Side-chain swaps in a minibinder against a DUF86 protein

The target is a DUF86 domain-containing protein from Bacillota.

Target sequence: MVDKQKIQAKVHSLKVSLARLQELKKLEPEEFLTKFANFDSAKYNLIVAVEAMIDICNHIISRQNLEIPATSSDSIKILTKNGILPSEYQNTFIAMVKFRNKAVHLYFEIKDEEVYQILQENLGDFDLFIEAILHYIG

Starting minibinder: DEYDVLKDALKLLKMILKQLEKAYEEIKNGKPSKIAKNIPSIIKYLKVGKKEFAPEPDNSEVIKEIKEILKKLLEIAKKIKKALQ

In silico complex, binder last:
């Protein structure tokens, strides 16, 4: 049985990071790309938001005694296979995990323009994940 | 708010410092380091940050910490560059 209060706390933390990302999304490209603090804040909040996603996945896997994942991407696949995450968004969630892994280990290979594009195009992907999790825990 | 953005940036800079310290120890011990190819880009990035914060007054603890950590980061990045030569 999953700990709903723990999942809800992680969802809240994700929403806090997402709210900051939504504020940064409002910046014009020149303002975002020319201010060090705006770029770094966005990158930091993307990392911690995806970490919250991974933590939620691993909690569910452990509490439901599902297959042991070898990687964080495997955690997404396991929850999709078990009908907890929608299969049509599996590749989207895996891409988010791969971005976070790149950001943590290869930080210097992530371009400011790539981060800006994620803010403009992909913040809704976090909402899709949250909706699936909240539906699962009822 | 602007204070929260600065605190987030400081947290990221602390993460980078940890990565550079680990890379420096690996290089000192003759081990390969993934950071080696990126050192010129890292130094360029840190110089941009240092230039951006240089005119900011030190009237905020967060700005003072950002200036200090950028100085530390630049120092270790230059040590890594020298060690790779």
């Amino acid at each position: 049985m999953v700990d709903k209060q723990k999942i809800q706390a992680k969802v809240h933390s994700l929403k806090v990071s997402l709210a900051r990302l939504q504020e940064l999304k409002k910046l014009e490209p020149e303002e975002f790309l020319t201010k060090f603090a705006n770029f770094d804040s966005a990158k930091y909040n993307l990392i911690v938001a995806v970490e919250a996603m991974i933590d939620i996945c691993n909690h569910i896997i452990s509490r439901q005694n599902l297959e042991i994942p070898a990687t964080s991407s495997d955690s997404i696949k396991i929850l999709t296979k078990n009908g907890i995450l929608p299969s049509e968004y599996q590749n989207t969630f895996i891409a988010m995990v791969k971005f976070r892994n790149k950001a943590v280990h290869l930080y210097f290979e992530i371009k400011d323009e790539e981060v800006y594009q994620i803010l403009q195009e992909n913040l809704g992907d976090f909402d899709l994940f949250i909706e699936a999790i909240l539906h699962y825990i009822g | 708010d602007e204070y929260d953005v600065l605190k987030d940036a400081l947290k990221l800079l602390k993460m980078i410092l940890k990565q550079l310290e680990k890379a420096y120890e690996e290089i000192k011990n003759g081990k390969p380091s993934k950071i080696a190819k990126n050192i010129p880009s890292i130094i360029k990035y840190l110089k941009v940050g240092k230039k951006e914060f240089a005119p900011e007054p030190d009237n905020s603890e967060v700005i003072k910490e950002i200036k200090e950590i950028l100085k530390k980061l630049l120092e270790i990045a230059k040590k890594i560059k020298k060690a790779l030569q």

All structures and binding effects described here are computed predictions, not bench measurements.

After L12V+I16V+I42P, the binder is predicted to bind more loosely. In the starting design, its Leu12 rests against target Asp40, Lys43 and Tyr107, while its Ile16 and Ile42 both meet target Phe108. The mutant cannot be placed reliably, so we can only infer that shorter side chains leave gaps, or that proline disrupts the binder's second helix. The starting design remains the current lead.

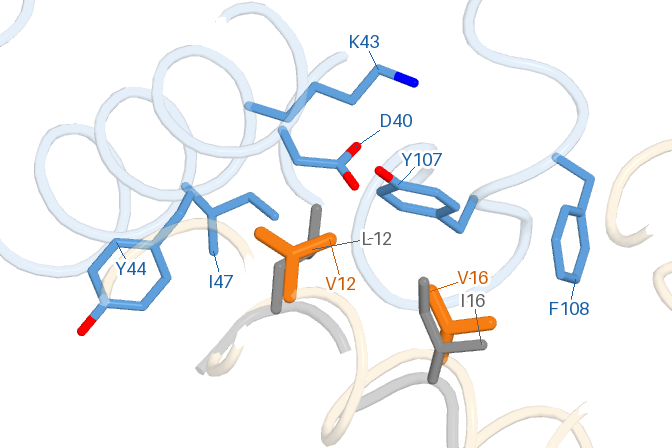
L12V+I16V near target Asp40, Lys43, Tyr107 and Phe108, with old side chains in gray, new ones in orange and target residues in blue. The close-ups each come from a single predicted structure, whose polar contacts are dashed; the discussion ignores those that don't recur across predictions.

What Y45V+E52Y does to predicted binding is weaken it. Binder Tyr45 lies against target Phe36 and hydrogen-bonds to Asp40 and Tyr107, whereas valine meets only target Phe108. Tyrosine at binder position 52 stays beside target Lys35 and Phe36 but loses the glutamate's hydrogen bond to the Phe36 backbone. Both swaps give up polar contacts, so either could be responsible.

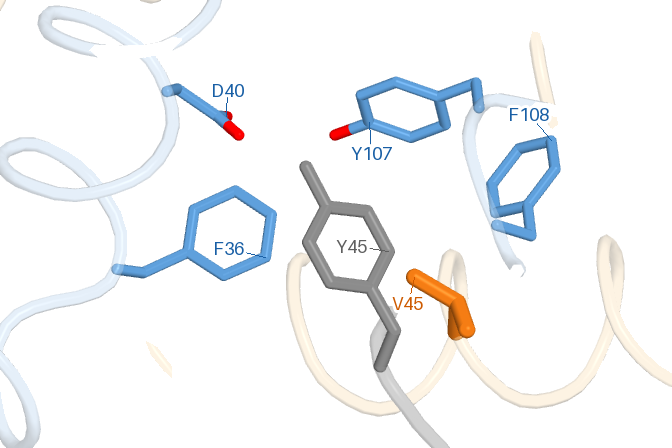
Y45V with target Phe36, Asp40, Tyr107 and Phe108.

V5I+L20A greatly improves predicted binding. In the binder's first helix, Ile5 keeps valine's contacts with target Ala37 and Ser41 and, being one carbon larger, also reaches Leu24. Binder Ala20 grazes target Leu106, where leucine had no consistent partner. Elsewhere, binder Asp1 gains a backbone hydrogen bond to target Glu23, and binder Tyr45 lets go of target Tyr107. Added hydrophobic packing is an attractive explanation, although the swaps are not tested apart. Both carry forward.

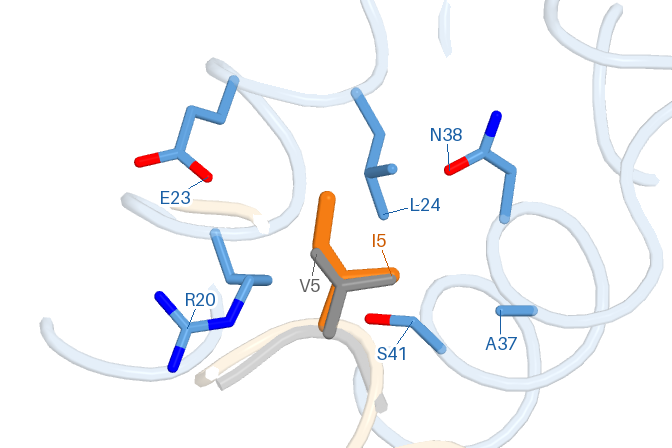
V5I with target Leu24, Ala37, Ser41 and their neighbors.

The mutant D1R+Y45M is classed as strongly affinity-reducing in the prediction. At the binder's N-terminus, Arg1 replaces the backbone hydrogen bond to target Glu23 with a salt bridge. Binder Met45 lies among target Phe36, Tyr107 and Phe108 but lacks the hydroxyl that bonded to Asp40. A salt bridge on a presumably mobile chain end may be poor compensation for the lost bonds.

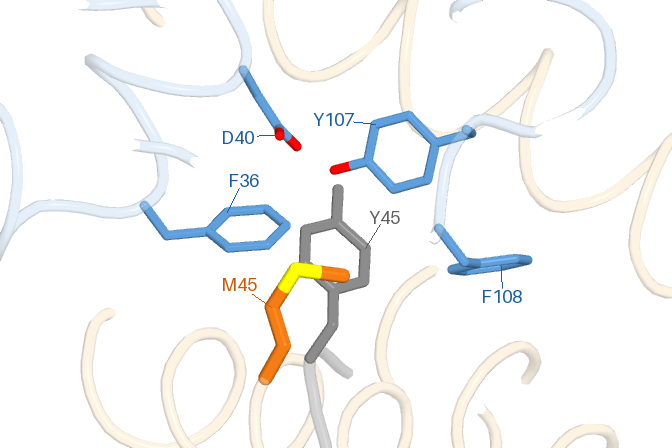
Y45M with target Phe36, Asp40, Tyr107 and Phe108.

After I16E+S41N, the binder is predicted to bind more tightly. Its Glu16 keeps isoleucine's contact with target Leu106 and adds a salt bridge to Lys43, despite the nearby negative charge of Asp40. On the binder's second helix, Asn41 hydrogen-bonds to target Glu109, which serine only brushed. Binder Gln19 and Ile35 also pick up target His105 and Tyr107, respectively. The new pairings plausibly outweigh the repulsion, and this mutant becomes the current lead.

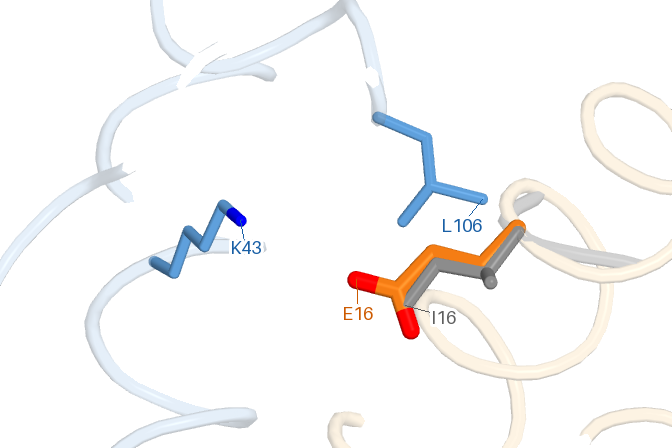
I16E with target Lys43 and Leu106.

What D4Q+N38Q+G49K does to computed binding is strengthen it. Binder Gly49 hardly reached target Phe36, but lysine lies against the ring and forms a salt bridge with target Asp40, using both its hydrocarbon stem and its charged tip. Binder Gln4 still touches target Arg20 but loses the salt bridge. Binder Gln38 keeps target Tyr107 while giving up Glu109 and a hydrogen bond to the Leu106 backbone. Lys49 offers a possible explanation, but its share cannot be separated. All three swaps enter the current lead.

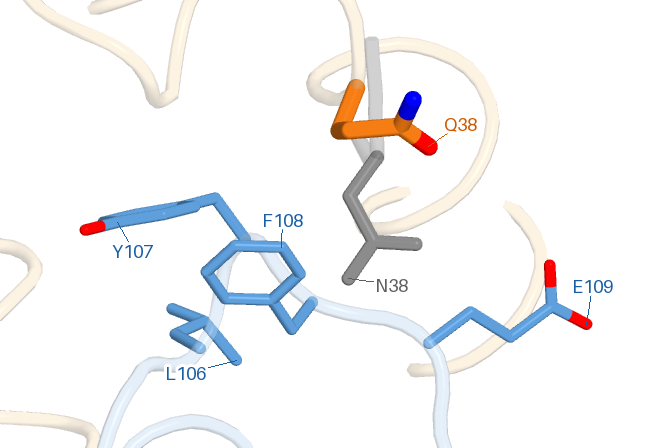
N38Q with target Leu106, Tyr107, Phe108 and Glu109.

K11P+I35F weakens predicted binding. Binder Pro11 still meets target Tyr44 and removes a positive charge from beside target Arg20. In a binder loop, Phe35 adds target Leu106 to isoleucine's contact with Tyr107. Both look helpful locally, but proline lacks the amide hydrogen a helix needs. Binder Ile5 loses target Ser41 and binder Asp8 loses target Tyr44, which would fit a distorted first helix.

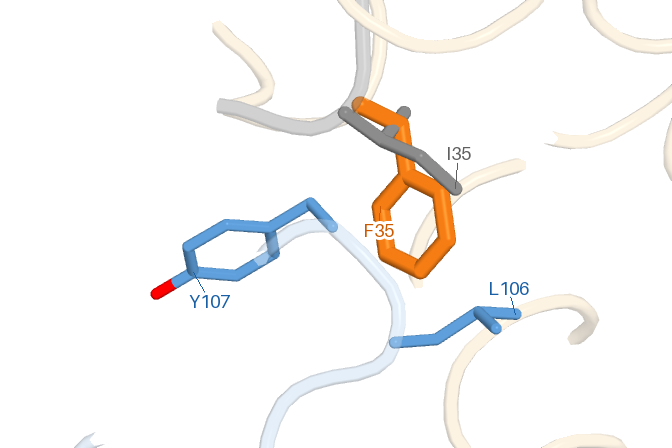
I35F with target Leu106 and Tyr107.

For L12I+K34R+E52M, the predicted classification is strongly affinity-reducing. Binder Ile12 touches target Asp40, Lys43 and Tyr44, just as leucine did. Binder Arg34 loses lysine's hold on target Tyr107, and binder Gln38 comes off that ring too. Binder Met52 only skims target Thr34 and Lys35, without glutamate's packing and backbone hydrogen bond at Phe36. Loosening around both aromatic residues may explain the large drop.

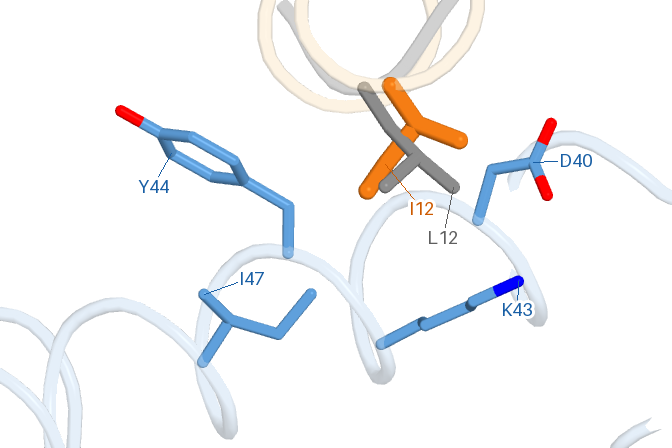
L12I with target Asp40, Lys43, Tyr44 and Ile47.

After Q4Y+I42T+Y45W, the binder is expected to hold the target less tightly. Its Gln4 and Ile42 sit against target Arg20 and Leu106, respectively, and both contacts become marginal in the mutant. Threonine is smaller and more polar than isoleucine, so it probably suits Leu106 less well. Binder Tyr45 by now only grazes target Phe39 and Asp40, and the larger tryptophan merely brushes target Glu109.

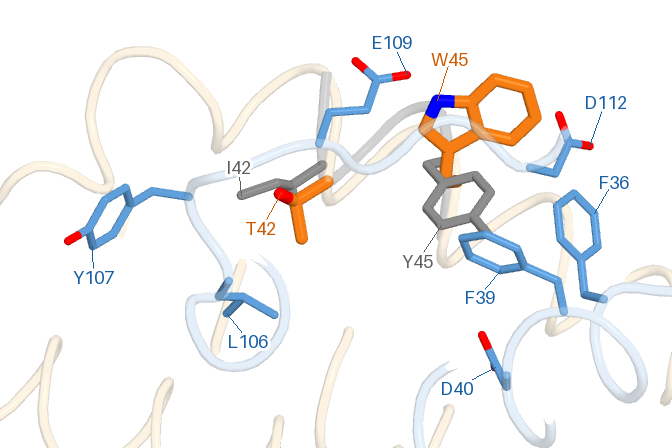
I42T+Y45W with target Phe39, Asp40, Leu106, Glu109 and their neighbors.

What K11P+E52D does to modelled binding is weaken it. Binder Asp52 keeps the hydrogen bond to the target Phe36 backbone but, being shorter than glutamate, no longer reaches Lys35. Binder Pro11 again retains target Tyr44. Around them, binder Met15 trades target Tyr44 for Val104, and binder Phe53 and Leu70 leave target Phe36 as binder Tyr45 moves onto it. Helix strain, the shorter acid or both could be the cause.

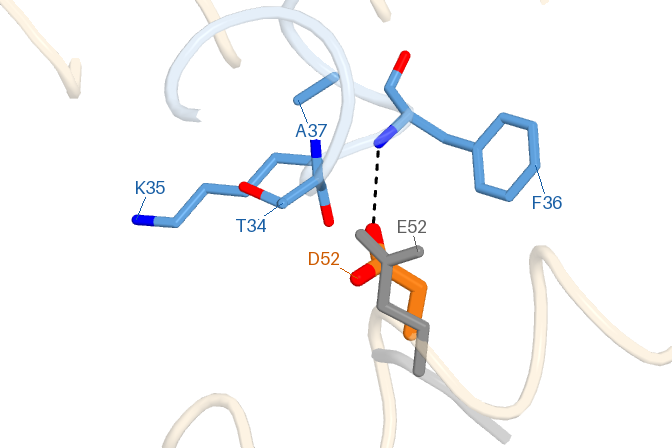
E52D with target Thr34, Lys35, Phe36 and Ala37.

K11P+Q19E is expected to weaken binding. Binder Gln19 hydrogen-bonds to the target backbone at both Val104 and Leu106. Glutamate keeps the Leu106 bond and gains one to target His105 but loses Val104, plausibly because a carboxylate cannot donate to a backbone carbonyl. Binder Ile5 and Asp8 again lose some packing. Every mutant with binder Pro11 fares worse, which casts suspicion on the proline, though it never appears alone.

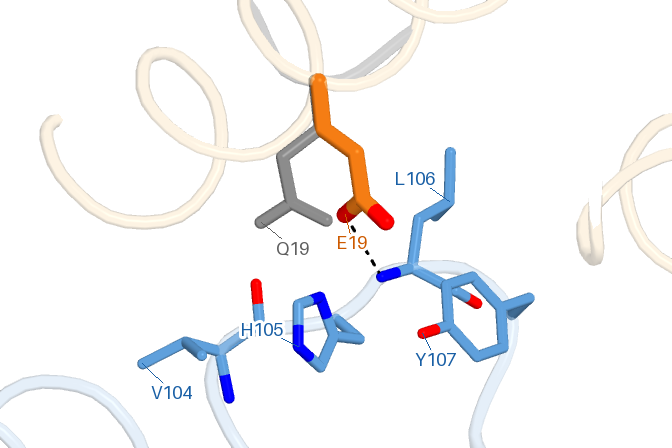
Q19E with target Val104, His105, Leu106 and Tyr107.

The mutant A9L+K49R+E52I is predicted to be strongly affinity-reducing. No dependable bound structure emerges, so we have only the old contacts to go on. Binder Ala9 sits against target Ala37, where leucine may not fit. Isoleucine cannot reproduce the side-chain hydrogen bond from binder Glu52 to the target Phe36 backbone. Arginine preserves the charge of binder Lys49, though perhaps not its fit with target Phe36 and Asp40.

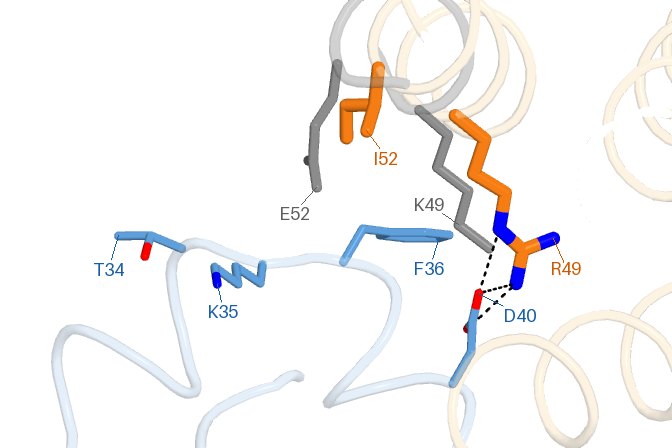
K49R+E52I with target Thr34, Lys35, Phe36 and Asp40.

After P32E+L46I, the binder is predicted to bind about as before. Position 32 is in a binder loop and position 46 in its second helix, and neither touches the target consistently before or after the swap. That is presumably why the changes are tolerated. The current lead stays as it is.

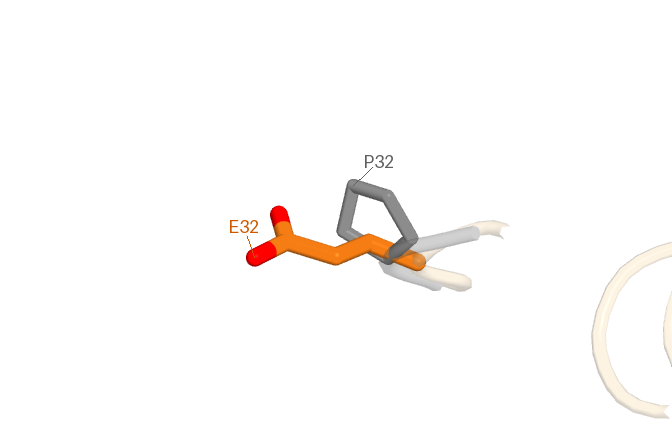
P32E, with no target residue close enough to be drawn.

What L6Y+Q38Y does to predicted binding is leave it roughly as is. Binder Tyr6 settles against target Ala37, which leucine only grazed, and binder Tyr38 takes over glutamine's contact with target Tyr107. Binder Glu2 also gains a salt bridge to target Lys35. The contacts do not explain why these additions bring no benefit, and neither swap is kept.

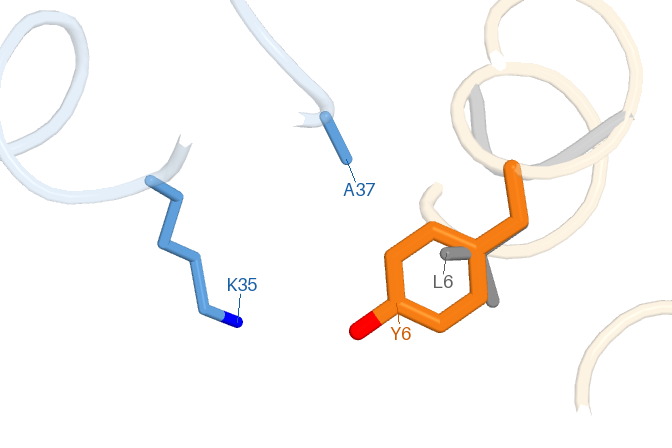
L6Y with target Lys35 and Ala37.

E16D+F53P sharply weakens computed binding. In the current lead, binder Glu16 leans on target Leu106 and binder Phe53 on target Phe36. The mutant's position on the target is uncertain. Aspartate may be too short to reach Leu106, while proline removes an aromatic partner for Phe36 and could disturb the binder's second helix.

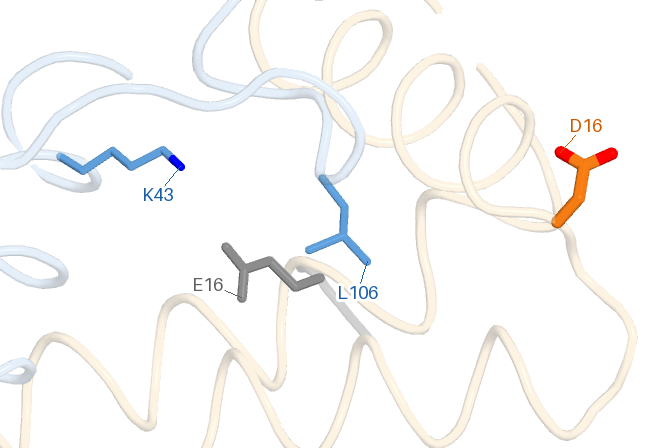
E16D, laid onto the earlier design's pose, with target Lys43 and Leu106.

I5V+E16M+K34E falls in the strongly affinity-reducing class, by prediction. Going back to valine at binder position 5 gives up target Leu24. Binder Met16 meets target Tyr107 instead of Leu106, and binder Glu34 leaves Tyr107 to hover by target His105 and Leu106. Binder Gln19 also loses its hydrogen bond to the Leu106 backbone. The result fits a useful role for Ile5, but the disturbance along the target loop could matter just as much.

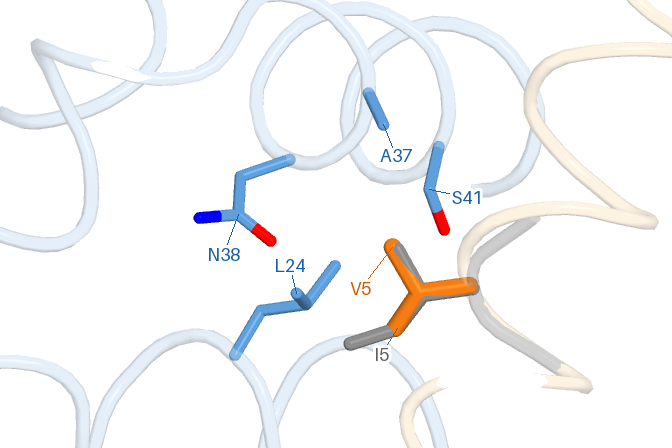
I5V with target Leu24, Ala37, Asn38 and Ser41.

After D8L+Q38M, the binder is expected to bind far more loosely. Binder Asp8 forms a salt bridge with target Arg20 and a hydrogen bond with Asn45, and a leucine side chain can make neither. Binder Gln38 simply rests on target Tyr107. Stranding those polar target residues is a reasonable explanation, but the swaps come together and the mutant yields no trustworthy complex to inspect.

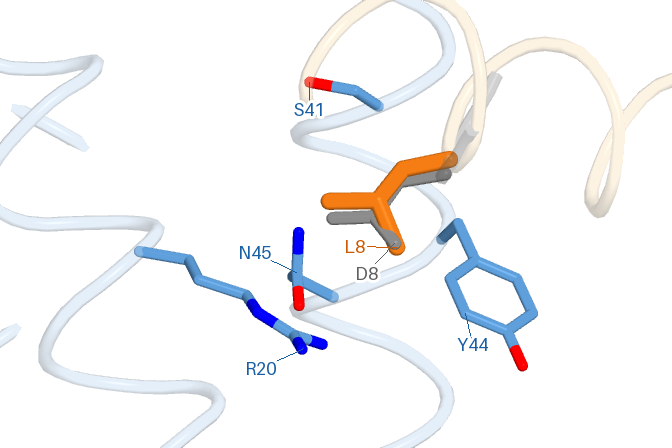
D8L with target Arg20, Ser41, Tyr44 and Asn45.

The best design overall is the current lead, which carries D4Q+V5I+I16E+L20A+N38Q+S41N+G49K. It is predicted to bind far better than the starting design, and its interface is modelled with confidence.

Final sequence: DEYQILKDALKLLKMELKQAEKAYEEIKNGKPSKIAKQIPNIIKYLKVKKKEFAPEPDNSEVIKEIKEILKKLLEIAKKIKKALQ

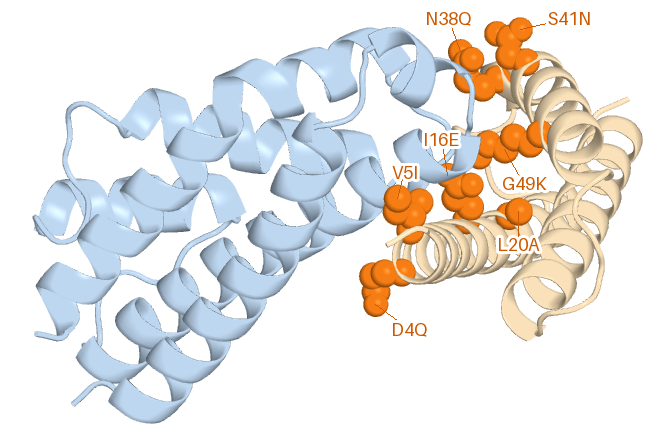
The whole final complex, with the target in pale blue, the binder in pale orange and the side chains that differ from the start as orange spheres.

Because the swaps always come in groups, what this target wants at any single position is an inference. Along the binder's first helix, the predictions favor a hydrophobic side chain long enough to reach target Leu24, as Ile5 does, and an acid, Asp8, facing target Arg20 and Asn45. They also favor a small binder Ala9 opposite target Ala37, with the aliphatic binder residues Leu12 and Met15 covering target Tyr44.

At the target stretch from Val104 to Tyr107, the predictions favor an amide at binder position 19 that can both donate to and accept from the backbone. Binder Glu16 and Ile42 supply enough side-chain length to rest on target Leu106, while binder Lys34, Ile35 and Gln38 surround target Tyr107, with tyrosine apparently tolerated at position 38. At target Phe36, they favor nonpolar packing from binder Phe53 and Leu70, a long acid at binder position 52 to bond to the backbone, and a lysine at binder position 49 that also pairs with target Asp40.

The predictions argue against proline in the binder's helices, hydrophobic replacements for its Asp8 or Glu52, extra bulk at its Ala9, and shorter side chains at its positions 5, 16 and 42. They also give no reason to chase new contacts for their own sake, since several mutants gain a salt bridge or extra packing without any gain in predicted binding.